# Mutating a minibinder against an Enterobacterales XRE family transcriptional regulator

Target sequence: MERSKEYDFEVGSDNVFSDLNLPNSESLKLKADLAIQIITTIKKMGLNQAEAGKRMHLPQARVSALYNGKFFNMSEKKLMDCLNRLGYDIEIVVKPSHEFLGRRTLFIPAHS

Starting binder, 76 residues: HISEEERKLIEKIGKEIAKEEGVEVRFKLEDRGNFIKIELSEKMGYILERPFTEEDVREFLKSAVKDFKELIEKQQ

Co-folded model of the target and the binder:
């Protein structure tokens, strides 16, 4: 199975704007995974934007933003709340890390 | 994985728009199956769903770079 690739490119100086706030970087990674699961789920359920908004208790502008992949303006808490309303239980498992800075990863079991 | 076509298209348009807006930014692309995750200088993140056209990418990145420009202006 072919694994995922990362690819970077820059405009301007090759510096520093990344990583000024390391916890924010891990938050963006988790938020992306949460957003993907939300979008995947509402599409599997066949919900239009109005129905999705009603189900998730979100204003339509926020639902439209999610459909367009814009997740950074939503907190992790809000994204998790959306998943709860879509019928997911969320378990948080804290394990020791082998890295200097721990990571946050979303796991979606095949049969939950 | 991100195809050569996808990579070249996103890089071309991302560079064009960032230059037009006059911002310094690093784009990080990561394959997420049906989505490509796109981060702007690790401050903002977006997901772009496949399939997409060149126009889809242009509209998407235009919005993302404008949001980014607004964000960095407010951090001053």
């Amino acid at each position: 199975m072919e694994r995922s690739k990362e690819y970077d490119f820059e405009v301007g100086s090759d510096n520093v704007f990344s990583d000024l706030n390391l916890p924010n970087s891990e938050s963006l990674k988790l938020k992306a995974d949460l957003a993907i699961q939300i979008i995947t789920t509402i599409k599997k359920m066949g919900l239009n934007q109005a129905e999705a908004g009603k189900r998730m208790h979100l204003p339509q502008a926020r639902v439209s933003a999610l459909y367009n992949g814009k997740f950074f303006n939503m907190s992790e808490k809000k994204l998790m709340d959306c998943l709860n309303r879509l019928g997911y239980d969320i378990e948080i498992v804290v394990k020791p890390s082998h890295e200097f800075l721990g990571r946050r990863t979303l796991f979606i079991p095949a049969h939950s | 994985h991100i195809s050569e076509e996808e990579r070249k298209l996103i890089e071309k348009i991302g560079k064009e728009i960032a230059k037009e807006e006059g911002v310094e930014v690093r784009f990080k692309l990561e394959d997420r199956g049906n989505f490509i995750k796109i981060e702007l200088s690790e401050k903002m993140g977006y997901i772009l769903e496949r399939p997409f056209t060149e126009e889809d990418v242009r509209e998407f990145l235009k919005s993302a770079v404008k949001d980014f420009k607004e964000l960095i202006e407010k951090q001053q």

The site on this XRE family regulator had three main parts: an N-terminal strand around F9, a largely hydrophobic helical face (L28, A32, A35, I36, I39) bordered by K29, D33 and K43, and a loop from G69 to F72. The binder met the target's strand with its own first helix and strand, and laid its sheet across the face and loop.

All structures and outcomes here were computed, so each change in binding is a prediction rather than a measurement. Each mutant was compared with its parent, the best design up to that point.

## The binder's sheet and the target's strand

The first mutant combined K19E, F27V, D31H and F35M. Binder K19 had grazed target V11, F27 and D31 had made backbone hydrogen bonds to target F9 and K5, and F35 had rested on target I36 and I39.

Predicted affinity fell, and the mutant could not be placed reliably on the target. Losing aromatic packing may have contributed, but no single mutation could be blamed.

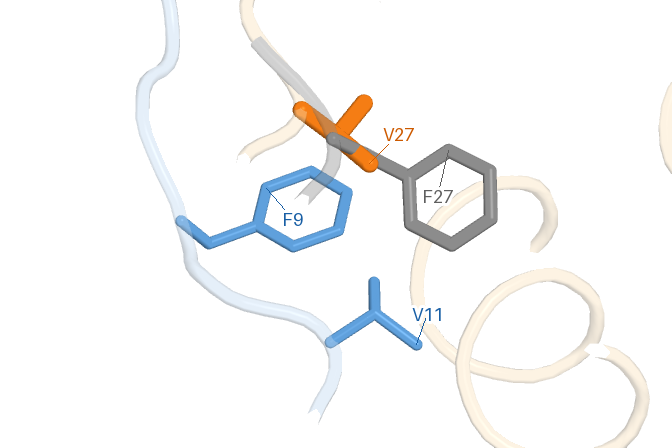
F27V near target F9 and V11, with the old side chain in gray, the new one in orange and target residues in blue. The close-ups each come from a single predicted structure, whose polar contacts are dashed; only those that persist from model to model count as bonds in the text.

Next came R26Q, R32H, E39A and Y46W. Binder R26 had formed salt bridges with target D8 and E10, and R32 with target D33. E39 had skimmed target L28 and K29, while Y46 had lain against target K70 and F72.

The set was predicted to be tolerated, and the parent was retained. In a shifted pose, both arginines' salt bridges disappeared, A39 met target F17 and W46 added target G69. Binder K37 took over the pairing with target D33, perhaps offsetting the losses.

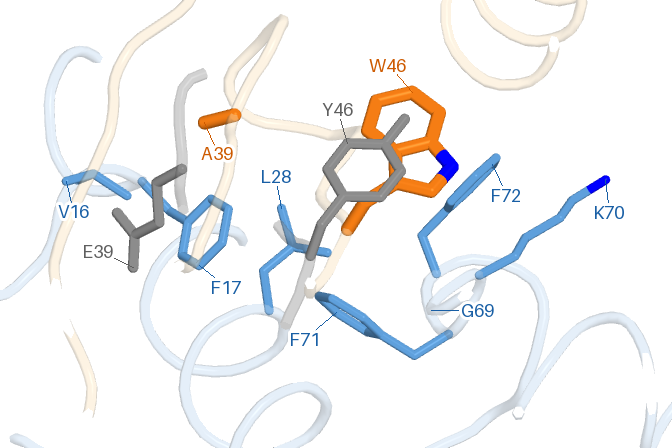
Y46W and E39A with target F17, L28 and G69 to F72.

K28P, R32V, E39L and D67E were tried together. Binder K28 had touched target D8, R32 and D67 had paired with target D33 and K70, and E39 had made only glancing contact.

This mutant ranked worse and had no dependable pose. Proline lacks a backbone NH and often disrupts strands, which made K28P a plausible but unproven cause.

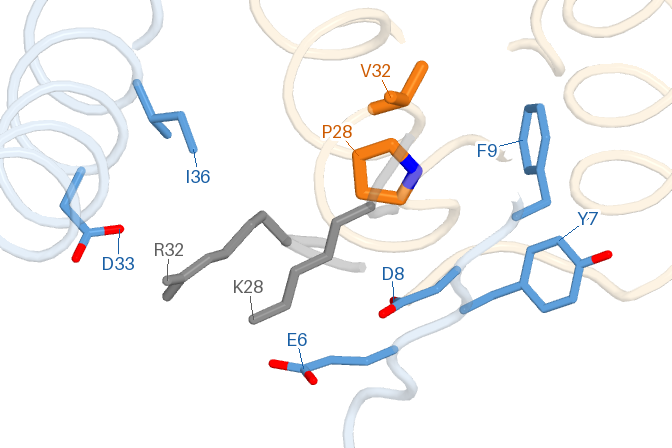
K28P and R32V laid onto the parent's pose, near target E6 to F9, D33 and I36.

## Around target L28 and F71

E42D and G45M altered two binder residues with only faint contacts, E42 near target N24, S25 and L28, and G45 between target L28 and the F71 loop.

The result was a predicted gain, and this mutant became the parent. M45 packed against target L28, K29 and F71, D42 stayed peripheral, and binder K37 gained a salt bridge to target D33. Methionine may have filled a vacant hydrophobic space, although it was not tested alone.

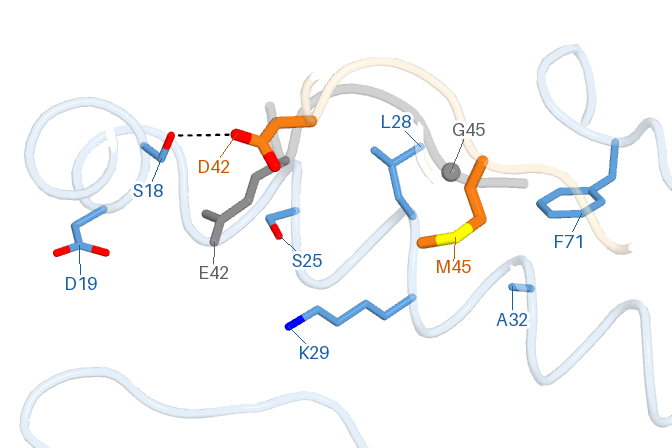
E42D and G45M with target S18, L28, K29 and F71.

The new parent received E11I, V25Y, D42I and I47Q. Binder E11 had hydrogen-bonded to target Y7, while V25 and D42 had been marginal. I47 had sat among target A32, A35, I36 and F71, its backbone bonded to target G69.

Predicted affinity fell sharply, leaving no trustworthy model of the complex. Burying a polar amide in that nonpolar hollow was one likely cost.

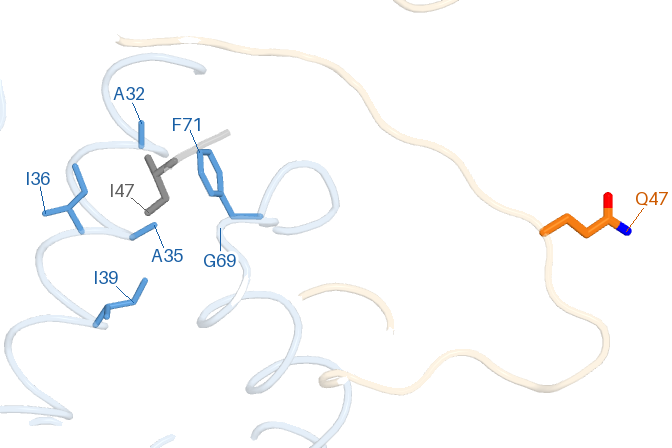
I47Q laid onto the parent's pose, among target A32, A35, I36, G69 and F71.

Another mutant carried V25L, F35Y, D42S and E49D. Binder V25 and D42 had hardly reached the target, whereas F35 had covered target I36 and I39, and E49 had paired with target K43.

The combination was predicted to be severely damaging, and its placement was uncertain. A hydroxyl might have suited the isoleucine patch poorly, and the shorter aspartate might have fallen short of the lysine.

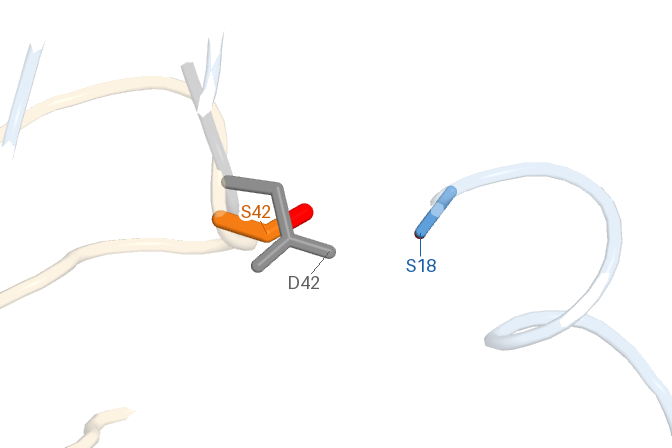
D42S laid onto the parent's pose, near target S18.

K37L, E39M and K43E were then combined with the reversion M45G. Binder K37 had touched target A32 and paired with target D33, E39 had lacked a stable partner, and binder K43 had brushed target L28. M45 had contacted target L28, K29 and F71.

Predicted affinity rose greatly, making this the parent. The binder shifted, with L37 on target A32 and F71, M39 on target L28 and K29, and E30 in a new salt bridge with target K29. Binder E43 and G45 made only light contact. The second strand now covered the patch that M45 had occupied, suggesting that nonpolar side chains there suited it better than charged ones and made M45 dispensable.

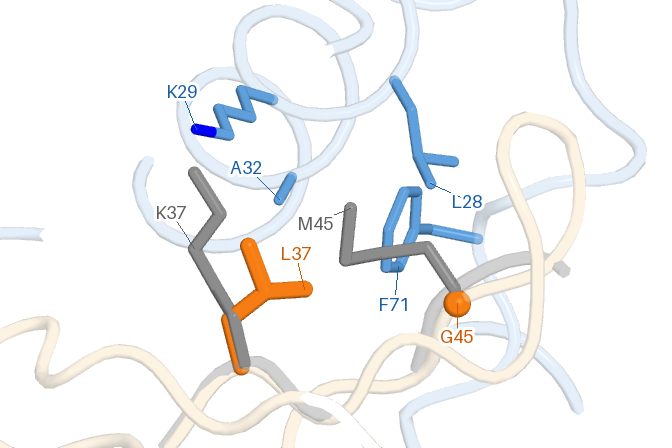
K37L and M45G with target L28, K29, A32 and F71, the earlier binder laid onto the new pose.

## The helical face and the F72 loop

S41V and I47M followed. Binder S41 had grazed target L22 and L28, and I47 had nestled against target A35, I36, G69 and F71.

The pair ranked far worse. M47 kept the backbone bond to target G69, but the pose moved, V41 met target F17, and binder F35 lost target I39. The longer, unbranched methionine may have seated the sheet differently, though S41V could also have been responsible.

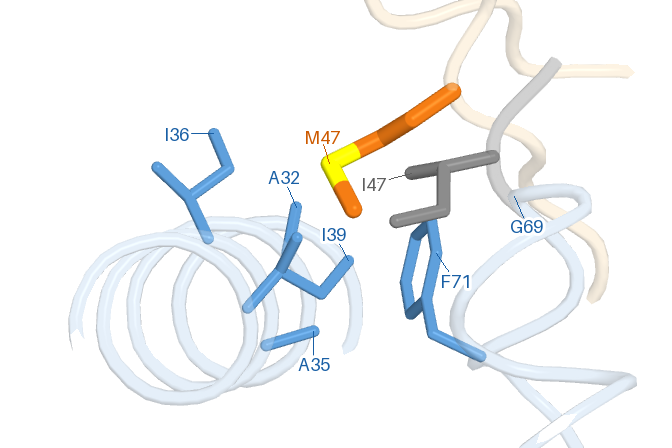
I47M among target A32, A35, I36, I39, G69 and F71.

The next set was I2D, L29Y, D42Y and G45M. Binder I2 and L29 had touched target F9 and V11, respectively, while D42 and G45 had lain loosely near target L28.

A large predicted loss resulted. In a rearranged pose, D2 lost contact, Y29 paired with target Y7, Y42 stayed marginal and M45 reached target L28, K31 and F71. Meanwhile binder L37 left target F71, and M39 left target L28. Methionine at 45, earlier part of a gain, may now have competed with those two for the same surface.

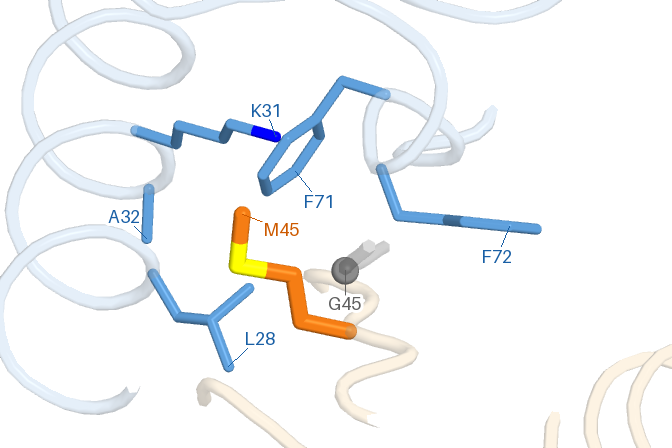
G45M with target L28, K31, A32, F71 and F72.

K12R was paired with I47V. Binder K12 had made no lasting target contact, and I47 had occupied the hollow between target A35, I36 and F71.

Predicted affinity was essentially unchanged, so the parent stood. R12 remained free. Despite a shift in pose, V47 kept the isoleucine's contacts except target A35, suggesting that a smaller β-branched hydrophobe could serve here.

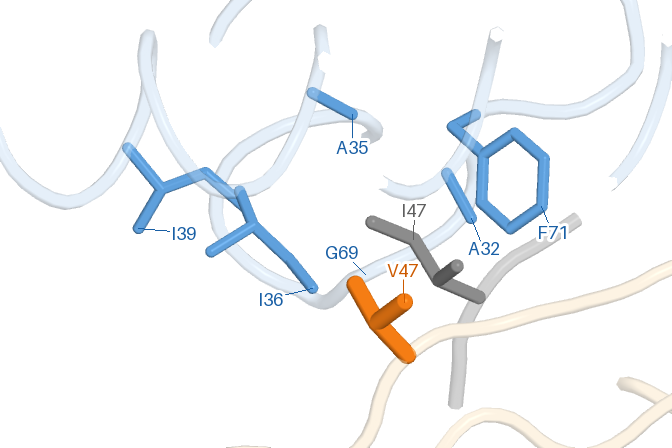
I47V beside target A35, I36, G69 and F71.

M44L and Y46W changed two binder residues that had leaned on target F72, with Y46 also touching target G69 and K70.

This mutant ranked level with the parent and was not carried forward. The pose moved, but both new side chains kept the same partners, as might be expected of an open surface that accepts similar chemistry in different shapes.

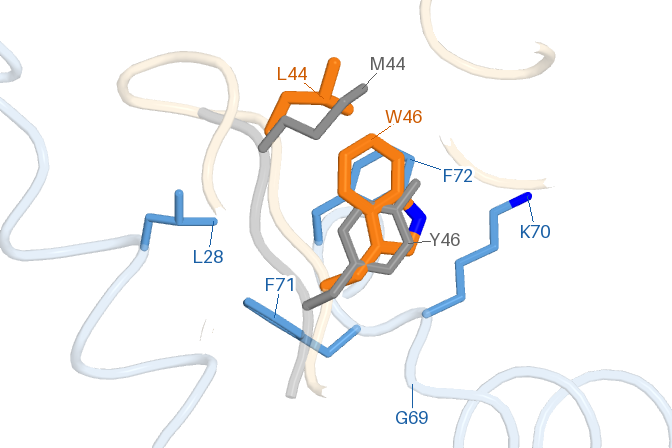
Y46W and M44L with target L28 and G69 to F72.

M44V came with F60L. Binder M44 had rested on target F72, and F60, in the second helix, had just reached target N68.

The pair was predicted to be advantageous and became the parent. V44 and L60 kept those same contacts, so their immediate partners did not explain the gain. Elsewhere, binder R26 paired with target D8, L29 moved from target V11 to F9, and D67 packed against target F72, possibly reflecting a subtle settling of the binder.

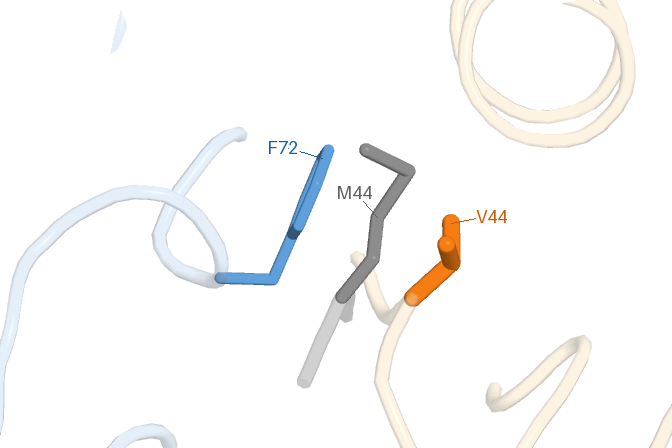
M44V next to target F72.

## The rim and the middle of the site

E11F and D42S were made next. Binder E11 had contacted target F9. D42, in this parent, had touched target L20 and N24 and hydrogen-bonded to the backbone of target N21.

The mutations were predicted to be tolerated but were not kept. The pose changed, leaving F11 faintly touching target F17 and S42 against target N24 and S25. The aspartate's hydrogen bond therefore seemed replaceable.

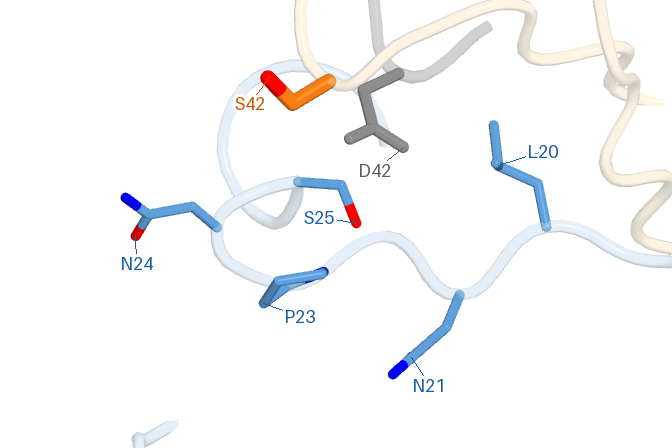
D42S with target L20, N21, N24 and S25.

F35K and L37I were joined by the reversions E43K and L60F. Binder F35 had covered target I36 and I39, and L37 had contacted target K29, A32 and F71. Binder E43 and L60 had been peripheral.

Predicted affinity dropped steeply. K35 lost target I39 and sat close to target K43, while I37 touched target A32 and I36 but no longer F71. Charge repulsion and poorer hydrophobic coverage probably both played a part.

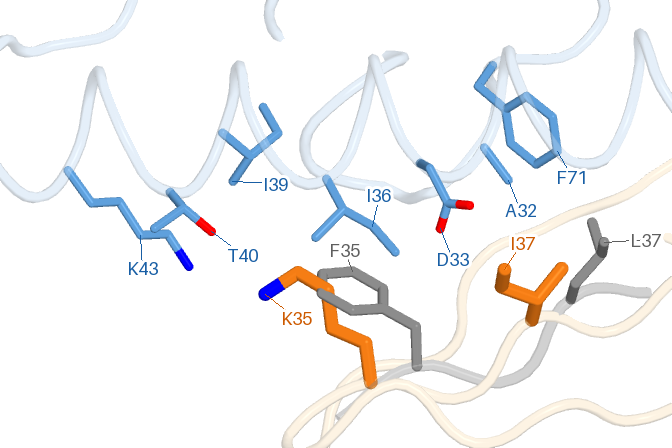
L37I and F35K with target A32, I36, I39, K43 and F71.

E30P, L37F, Y46R and E49R formed another mutant. Binder E30 and E49 had made salt bridges to target K29 and K43, L37 had sat over target A32, and Y46 had lined the target's F72 loop.

It ranked far worse, with no credible pose. Likely liabilities included a proline in a strand, a bulky ring at 37, and arginines where the binder had faced target K70 and K43.

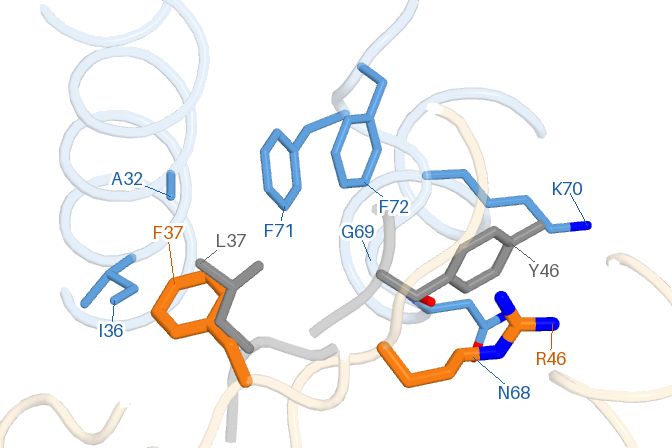
L37F and Y46R with target A32, I36 and N68 to F72.

E24M was combined with L37W. Binder E24 had had no consistent partner, and L37 had fitted among target K29, A32 and F71.

The predicted loss was large. M24 only skimmed target V11 to S13. W37 kept the leucine's partners and added target L28, yet binder E30 and M39 both lost their packing against target K29. The indole probably crowded its neighbours, so extra contact at one position came at the expense of others.

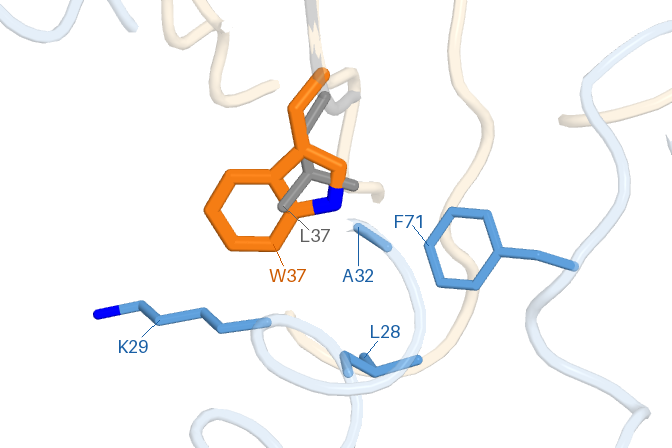
L37W among target L28, K29, A32 and F71.

E24D was tested with F27W. Binder E24 had again been unengaged, and F27 had packed against target F9.

Predicted affinity held about steady, and the parent remained. The pose shifted, neither new residue held a target contact, and binder E11 and L29 also left target F9. That this cost so little suggested that packing around target F9 was a secondary part of the interface.

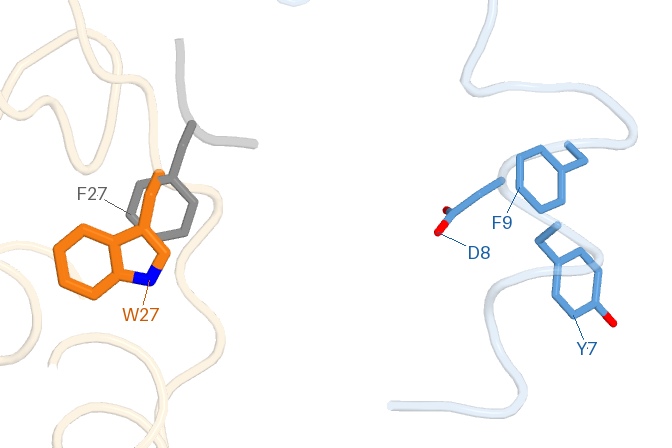
F27W near target Y7, D8 and F9.

## The whole interface

The best design carried K37L, E39M, E42D, K43E, M44V and F60L. It ranked far better than the start, and its interface was predicted with confidence.

Final sequence: HISEEERKLIEKIGKEIAKEEGVEVRFKLEDRGNFILIMLSDEVGYILERPFTEEDVRELLKSAVKDFKELIEKQQ

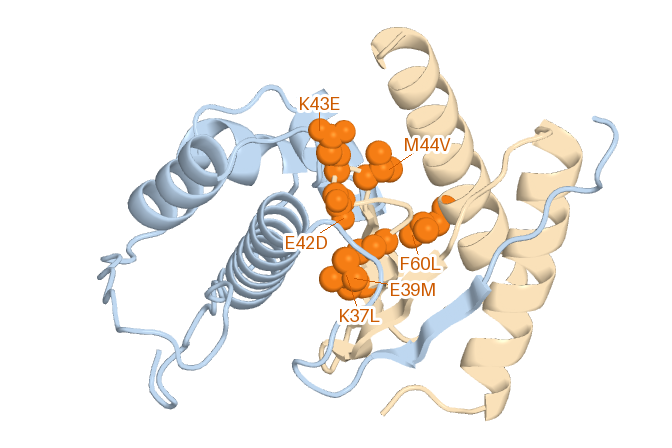
The final complex, with the target in pale blue, the binder in pale orange and side chains that differ from the start as orange spheres.

The predictions favored a hydrophobic sheet of well-matched side chains over the target's helical face and F71. On the binder, that meant phenylalanine at 35 for target I36 and I39, leucine at 37 for target A32 and F71, methionine at 39 for target L28 and K29, and isoleucine or valine at 47, backbone-bonded to target G69. Around this core they favored an aliphatic residue at 44 and an aromatic one at 46 against target F72, with acidic residues at 30, 49 and 67 facing target K29, K43 and K70. Because mutations always came in groups, these individual preferences remained inferences.

The predictions disfavored sets that put proline in the first strand, positive charge opposite the target's lysines, an aromatic ring or isoleucine at binder position 37, or glutamine or methionine at 47. Once binder L37 and M39 covered the patch around target L28 and F71, they favored leaving position 45 as glycine.